# Reading a nanobody's interface with a copper-binding protein

Our starting design was a nanobody that sat with its three CDR loops against the strands of its target, a copper-binding protein from Pseudomonadota.

The target sequence: MNRWIAALTLATSAVLAAAPAQAQSTDAEVMKIDKPQQKITLKHGEIKNLDMPPMTMVFRVQDAGMLDAVKVGDKVKFDADKVGGQYTVTKLAPAR

The starting nanobody: EVQLVESGGGVVQPGRSLRLSCAASGFTLSDYFMHWVRQAPGKGLEWIGNIFDEGIINYNPSLKSLVTISRDDSTNTLYLQMNSLRAEDTAIYYCARSDDGSYSGGGFDFDSWGKGTLVTVSS

Backbone model:
Amino acid sequence: MNRWIAALTLATSAVLAAAPAQAQSTDAEVMKIDKPQQKITLKHGEIKNLDMPPMTMVFRVQDAGMLDAVKVGDKVKFDADKVGGQYTVTKLAPAR
Amino acid sequence: EVQLVESGGGVVQPGRSLRLSCAASGFTLSDYFMHWVRQAPGKGLEWIGNIFDEGIINYNPSLKSLVTISRDDSTNTLYLQMNSLRAEDTAIYYCARSDDGSYSGGGFDFDSWGKGTLVTVSS
Repeated sequence: MNRWIAALTLATSAVLAAAPAQAQSTDAEVMKIDKPQQKITLKHGEIKNLDMPPMTMVFRVQDAGMLDAVKVGDKVKFDADKVGGQYTVTKLAPAR
Repeated sequence: EVQLVESGGGVVQPGRSLRLSCAASGFTLSDYFMHWVRQAPGKGLEWIGNIFDEGIINYNPSLKSLVTISRDDSTNTLYLQMNSLRAEDTAIYYCARSDDGSYSGGGFDFDSWGKGTLVTVSS
């Protein structure tokens, strides 16, 4: 009796809106690059996950190779978070 | 050691201009974000603007038409030019330093502050 009832409940649909939250992308302009210190200065729009309004600030980069694909004056999209207590770029790409 | 010393405050008549100075020692100004912040009597802190590197300058939009931030690297001195001063510009004016340029997220967590200079706008 109980095992058949459990089997019927397992037939409920996998219609899950389990869409993961997409990574946030913020628009910015590259103001300065410091490759030796692995830092980038961005004039950026609002960063919602950090509750941060538009401003210009310095970020560390999570991967030094990120800085090889951009130059001062570029428009970029980026994600950022606090990593080890430091504001850090976790994704960086040229804007299209 | 890091030191920031503001000067140039005092009593000034409405409509006049005033230039404040912030003499820095123990570091090179252009390597950091340098901020101006003020606190009027009975009010919270108000961010005025900052300067970084070779002329990255940002202003509080509500004050942008009234102030100019500049820097003299040969004397390691930060400046705030204020024009058309009003009674509501009466405040203690501070200079401050930060590594990352952030001025939000918890009330101006800057790593070094001057002691401030008082500006009184009074007829």

With each chain numbered sequentially, not by an antibody scheme, the contacts ran as follows. In CDR1, F33 rested on target T56, M57 and V58. In CDR2, F52 lay against target K32, T41 and V58, and D53 formed a salt bridge with that same lysine. Binder I56 met target M31, while binder N58 hydrogen-bonded to target T56. In CDR3, D100 made a backbone-to-backbone hydrogen bond with target V58, S102 sat on target M57, and Y103 covered target M55.

All the structures here were predicted, and all the outcomes calculated from their interfaces, rather than measured. Each trial mutated the best nanobody so far, which we will call the parent sequence.

## 1. Positions 99, 100 and 101

The first trial changed D to F at position 99, D to W at position 100 and G to W at position 101. The calculation strongly disfavored it. Binder D99 and G101 had only grazed the target, on either side of D100 and its backbone bond to target V58. The variant had no reliable pose. Three consecutive aromatics may have been too bulky for a stretch that ran so close to the strand.

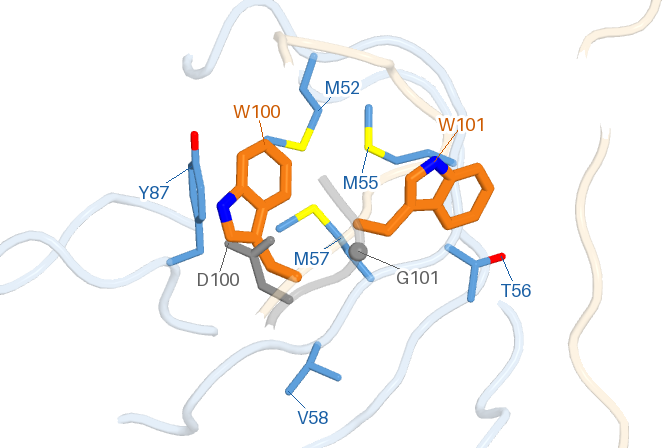
D to W at position 100 and G to W at position 101, laid onto the earlier pose near target M55 to V58, with old side chains gray, new ones orange and target residues blue. Each close-up shows one of several predicted models, with close polar atoms joined by dashes; the text follows the consensus of the predictions, so the two can differ.

## 2. Position 52

Next came F to L at position 52, which was predicted to bind worse. The ring had lain across target K32, T41 and V58, and the leucine variant could not be placed with confidence. In this parent sequence, the smaller side chain perhaps covered too little of that patch.

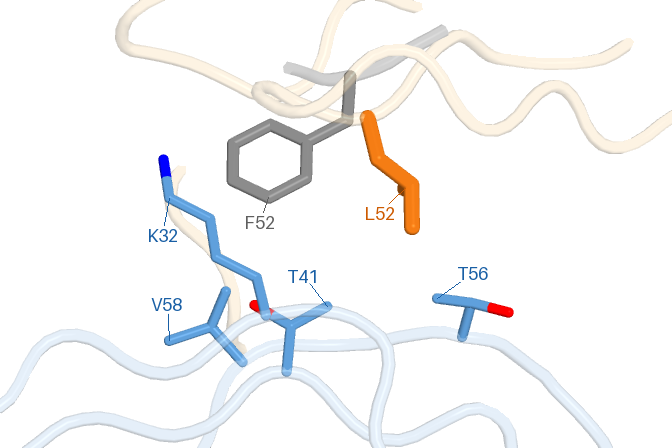
F to L at position 52, laid onto the earlier pose beside target K32, T41, T56 and V58.

## 3. Position 100

For D to L at position 100, the predicted effect was strongly negative. No dependable pose remained to show the bond to target V58. Leucine has the same backbone groups as aspartate, so why should it matter? One possibility is that the small, charged side chain helped the loop hold the shape that the bond required.

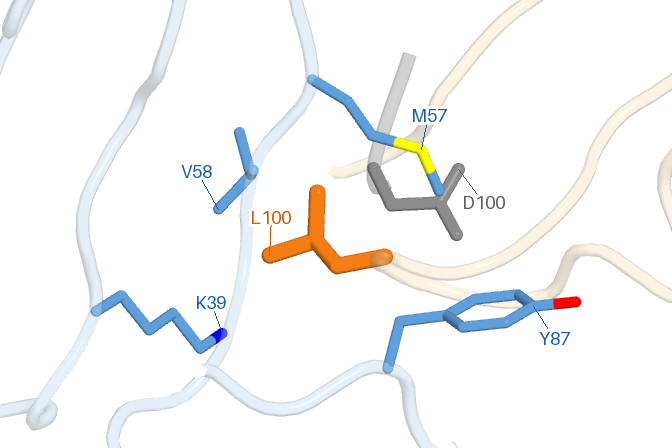
D to L at position 100, with target K39, M57, V58 and Y87.

## 4. Positions 53, 100 and 102

This trial combined D to L at position 53, D to Y at position 100 and S to M at position 102, and was expected to hurt. The old residues had engaged target K32, V58 and M57, respectively, while the placement of the new ones was uncertain. Leucine cannot form a salt bridge, but we could not separate that loss from the added bulk in CDR3.

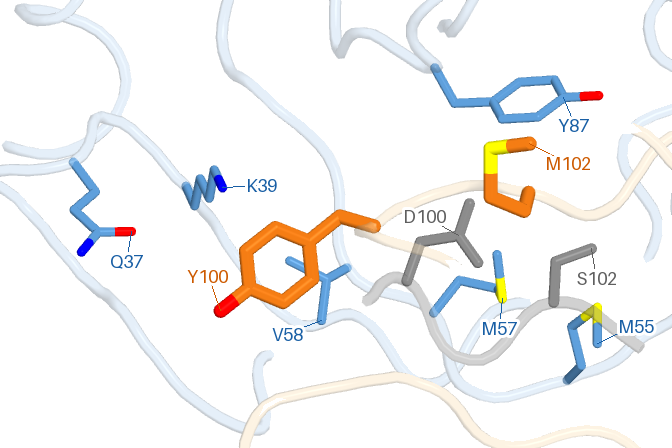
D to Y at position 100 and S to M at position 102, near target K39, M57, V58 and Y87.

## 5. Position 103

With Y to E at position 103, the modelled interface deteriorated sharply. The tyrosine had rested on target M55, and the variant found no convincing pose. Aromatic rings pair well with methionine, so a carboxylate was probably a poor substitute.

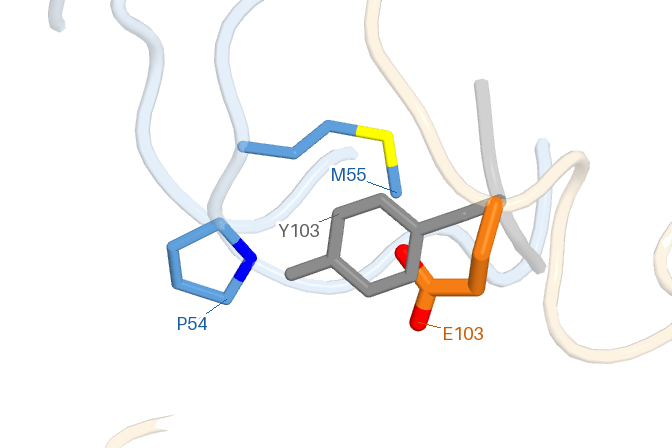
Y to E at position 103, overlaid on the earlier pose beside target P54 and M55.

## 6. Positions 53, 100 and 109

Here the mutations were D to S at position 53, D to E at position 100 and D to P at position 109. The variant was predicted to bind far worse, and its pose was unresolved. It gave up the charge facing target K32 and lengthened the residue bonded to target V58. Binder D109 had made no steady contact, though proline there could have reshaped the loop. Any of these might have contributed.

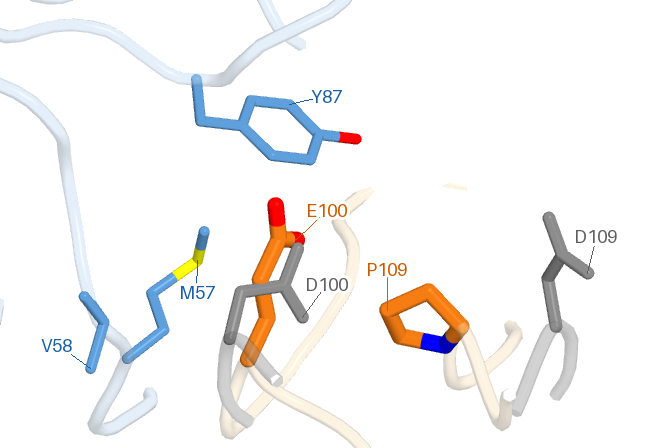
D to E at position 100 and D to P at position 109, laid onto the earlier pose with target M57, V58 and Y87.

## 7. Position 53

On its own, D to W at position 53 was strongly disfavored by the calculation. Aspartate had both touched target K32 and complemented its charge, whereas tryptophan gave no trustworthy pose. The position evidently mattered, through the lost charge, the added bulk or both.

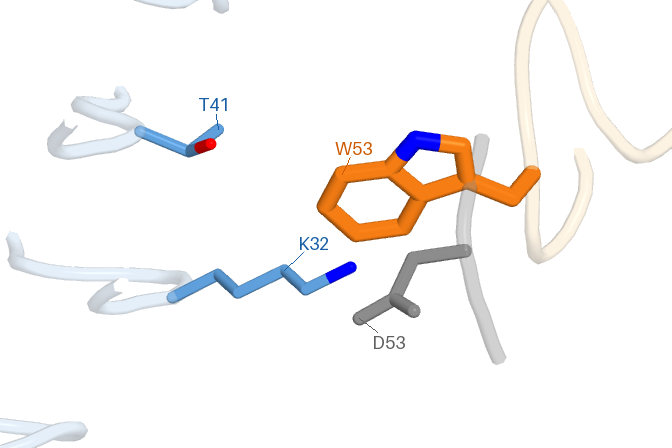
D to W at position 53, with target K32 and T41.

## 8. Positions 100, 102 and 104

We then saw D to L at position 100, S to Y at position 102 and S to D at position 104, together expected to hurt considerably. Binder S102 had sat on target M57, and binder S104 had brushed target M52, P53 and M55. The new contacts could not be assigned. Since the leucine alone had already fared badly, we learned little about either serine.

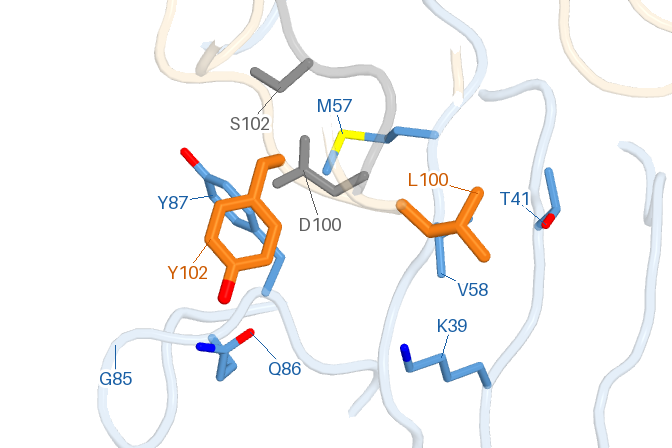
S to Y at position 102 and D to L at position 100, overlaid on the earlier pose near target K39, M57, V58 and Y87.

## 9. Positions 53, 56 and 103

For D to Q at position 53, I to T at position 56 and Y to V at position 103, the predicted effect was large and negative. The original side chains had met target K32, M31 and M55, respectively, and the variant had no settled pose. Less charge and less hydrophobic surface plausibly weakened the fit, though no single mutation could be blamed.

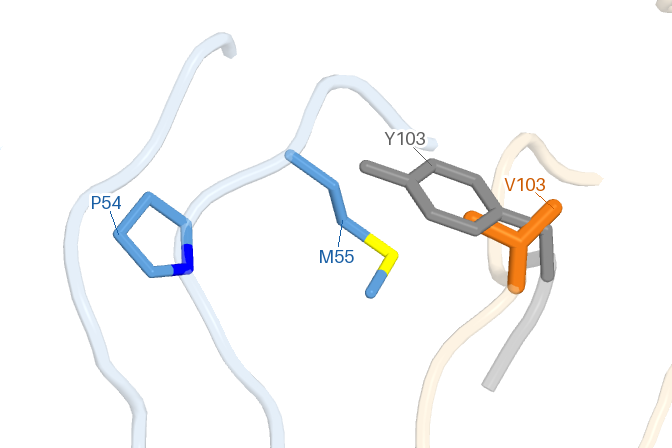
Y to V at position 103, laid onto the earlier pose beside target P54 and M55.

## 10. Position 52

The mutation F to T at position 52 was predicted to bind much worse. No reliable arrangement replaced the ring's contacts with target K32, T41 and V58. Threonine is shorter and more polar than leucine, which may be why it cost more than leucine had.

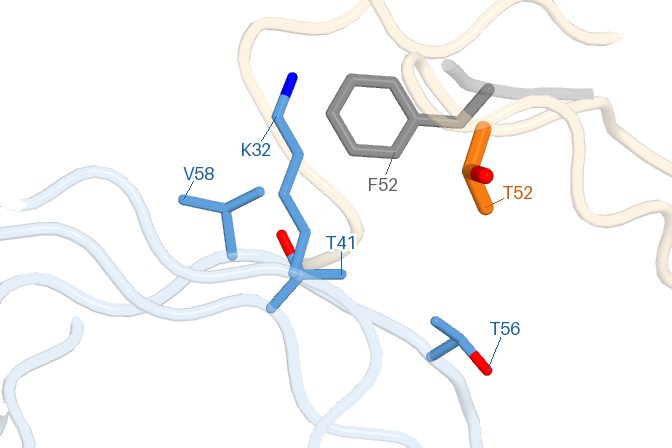
F to T at position 52, overlaid on the earlier pose with target K32, T41, T56 and V58.

## 11. Positions 29, 57 and 105

This trial brought L to F at position 29, I to T at position 57 and G to K at position 105. The modelled interface improved greatly, and the variant became the parent sequence.

Binder positions 29 and 57 made no steady target contact before or after. Neither had G105, but K105 formed a backbone-to-backbone hydrogen bond with D51 in a target loop. Lysine beside aspartate might suggest a salt bridge, yet the modelled link ran through the main chains.

Elsewhere, binder N58 gained packing against target M55 and a hydrogen bond to the backbone of target T56, and binder S102 reached target Y87. Binder F33 left target T56, and binder F52 left target K32 and T41. An extra anchor for CDR3 was a plausible explanation, but the credit belonged to the three mutations together.

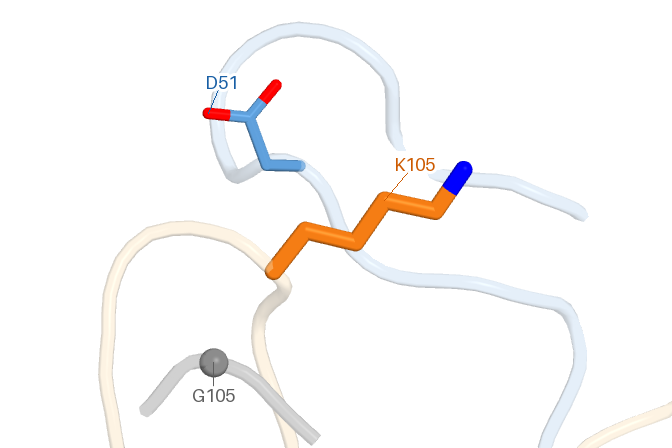
G to K at position 105, with target D51.

## 12. Positions 52, 100 and 105

The new parent sequence received F to L at position 52, D to S at position 100 and K to G at position 105. The calculation heavily disfavored the combination, and its pose was uncertain. Binder F52 had by now no steady contact, whereas D100 and K105 had held backbone bonds to target V58 and D51. That cast suspicion on the CDR3 mutations without isolating either.

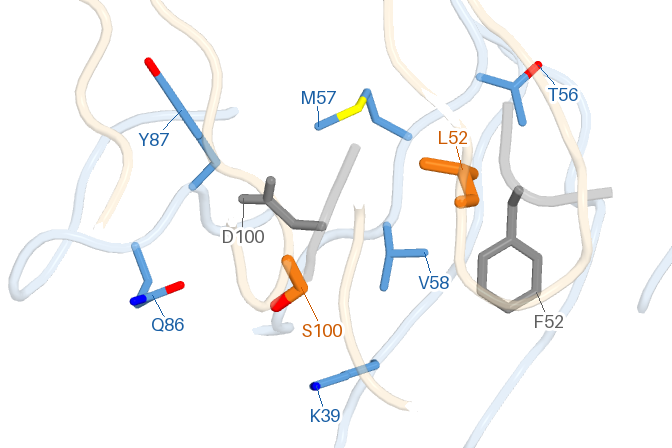
D to S at position 100 and F to L at position 52, near target T56, M57, V58 and Y87.

## 13. Position 104

Changing S to K at position 104 was expected to hurt. In this parent sequence, the serine hydrogen-bonded to the backbone of target L50 and D51. Lysine only skimmed those residues and target Y87. Its long side chain apparently could not reproduce the close bonds, even with an acidic residue nearby.

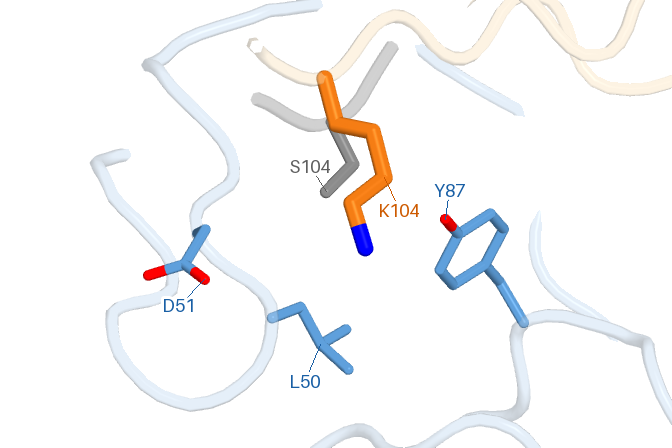
S to K at position 104, with target L50, D51 and Y87.

## 14. Position 52

Now F to L at position 52 was tried alone on the current parent sequence. It was predicted to bind better, and was carried forward. Where phenylalanine had lost steady contact, leucine settled against target T56, although binder S104 gave up its bond to the backbone of target L50.

Recall that this same mutation was disfavored in trial 2. There it replaced a ring that was in use, while here the contacts had rearranged, and a smaller hydrophobic residue seemed to fit better.

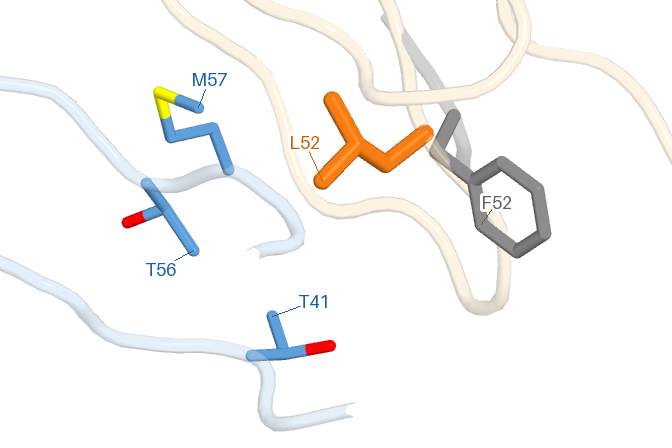
F to L at position 52, with target T41, T56 and M57.

## 15. Position 104

With S to D at position 104, the predicted effect was strongly negative. The serine had by then only light contact with target L50, D51, M52 and Y87. Aspartate lay against target M52 and hydrogen-bonded to target Y87, and binder K105 gained packing on target D51. These added contacts did not explain the result. Perhaps partly burying a negative charge near target D51 cost more than they returned.

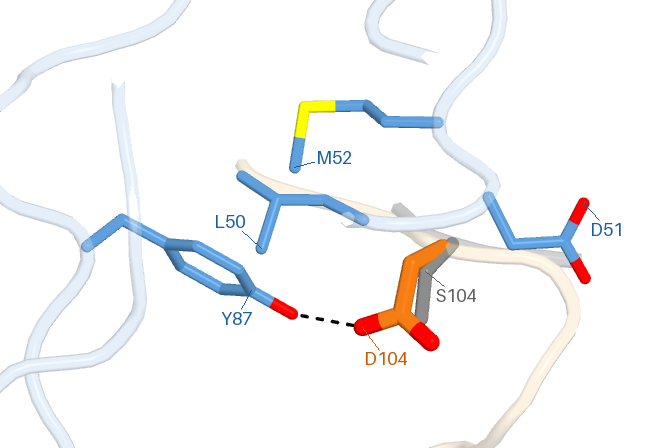
S to D at position 104, with target L50, D51, M52 and Y87.

## 16. Position 50

After N to H at position 50, the modelled interface deteriorated markedly. Asparagine had just reached target M55, whereas histidine pressed against it, and binder E54 gained a salt bridge with target K32. The contacts again left the outcome unexplained, though the larger ring may have crowded its neighbors.

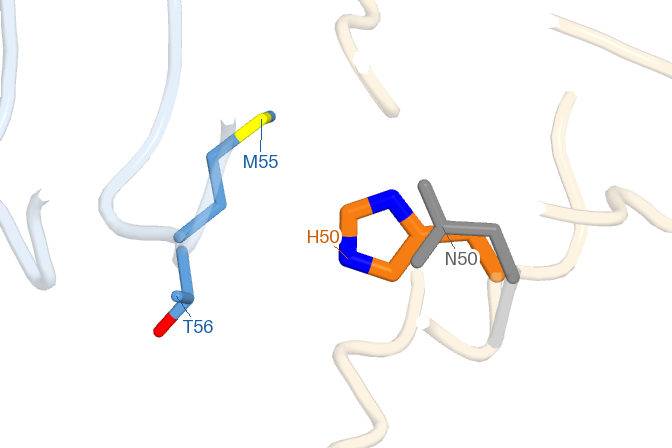
N to H at position 50, with target M55 and T56.

## 17. Position 101

The mutation G to Q at position 101 was predicted to bind far worse. Glycine had lain lightly along target M55, T56 and M57. Glutamine met target Q86 and hydrogen-bonded to the backbone of target Y87, and the pose shifted.

Binder E54 and D100 gained salt bridges to target K32 and K39, respectively. But D100 lost its backbone bond to target V58, binder L52 left target T56, and binder S102 left target M57. Having no side chain had probably let glycine keep the loop close to the strand.

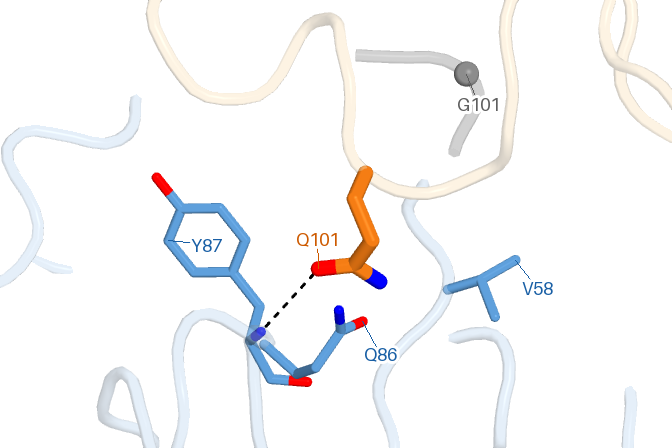
G to Q at position 101, with the old binder laid onto the new pose near target V58, Q86 and Y87.

## What this target wanted from a binder

The best design overall came from trial 14 and was predicted to bind far better than the start, with a confidently modelled interface. It carried L to F at position 29, F to L at position 52, I to T at position 57 and G to K at position 105.

Its sequence: EVQLVESGGGVVQPGRSLRLSCAASGFTFSDYFMHWVRQAPGKGLEWIGNILDEGITNYNPSLKSLVTISRDDSTNTLYLQMNSLRAEDTAIYYCARSDDGSYSKGGFDFDSWGKGTLVTVSS

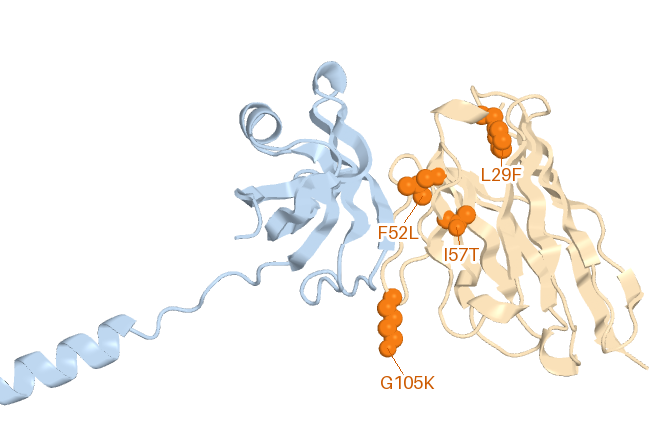
The whole final complex, with the target pale blue, the binder pale orange and side chains that differ from the start as orange spheres.

The predictions favored a CDR3 held by backbone hydrogen bonds, from binder D100 to target V58 and from binder K105 to target D51. Aspartate was preferred at 100, while lysine at 105 arrived only in company with F29 and T57. Between these anchors, the favored loop kept glycine at 101, a small residue at 102 against target M57 and Y87, an aromatic at 103, finally resting on target P53, and a small, neutral serine at 104.

In the other loops, the favored design placed the aromatic F33 on target V58, the acidic D53 opposite target K32, and the aliphatic L52 and I56 on target T56. Binder N58 packed against target M55 and T56 and bonded to the latter's backbone. Position 52 did best with a hydrophobic residue whose preferred size depended on the surrounding sequence.

The calculation disfavored bulk at binder positions 100 and 101, replacing the acid at 53, glutamate at 103, either charge at 104, threonine at 52 and histidine at 50. Above all, it favored keeping the close backbone fit over simply adding contacts.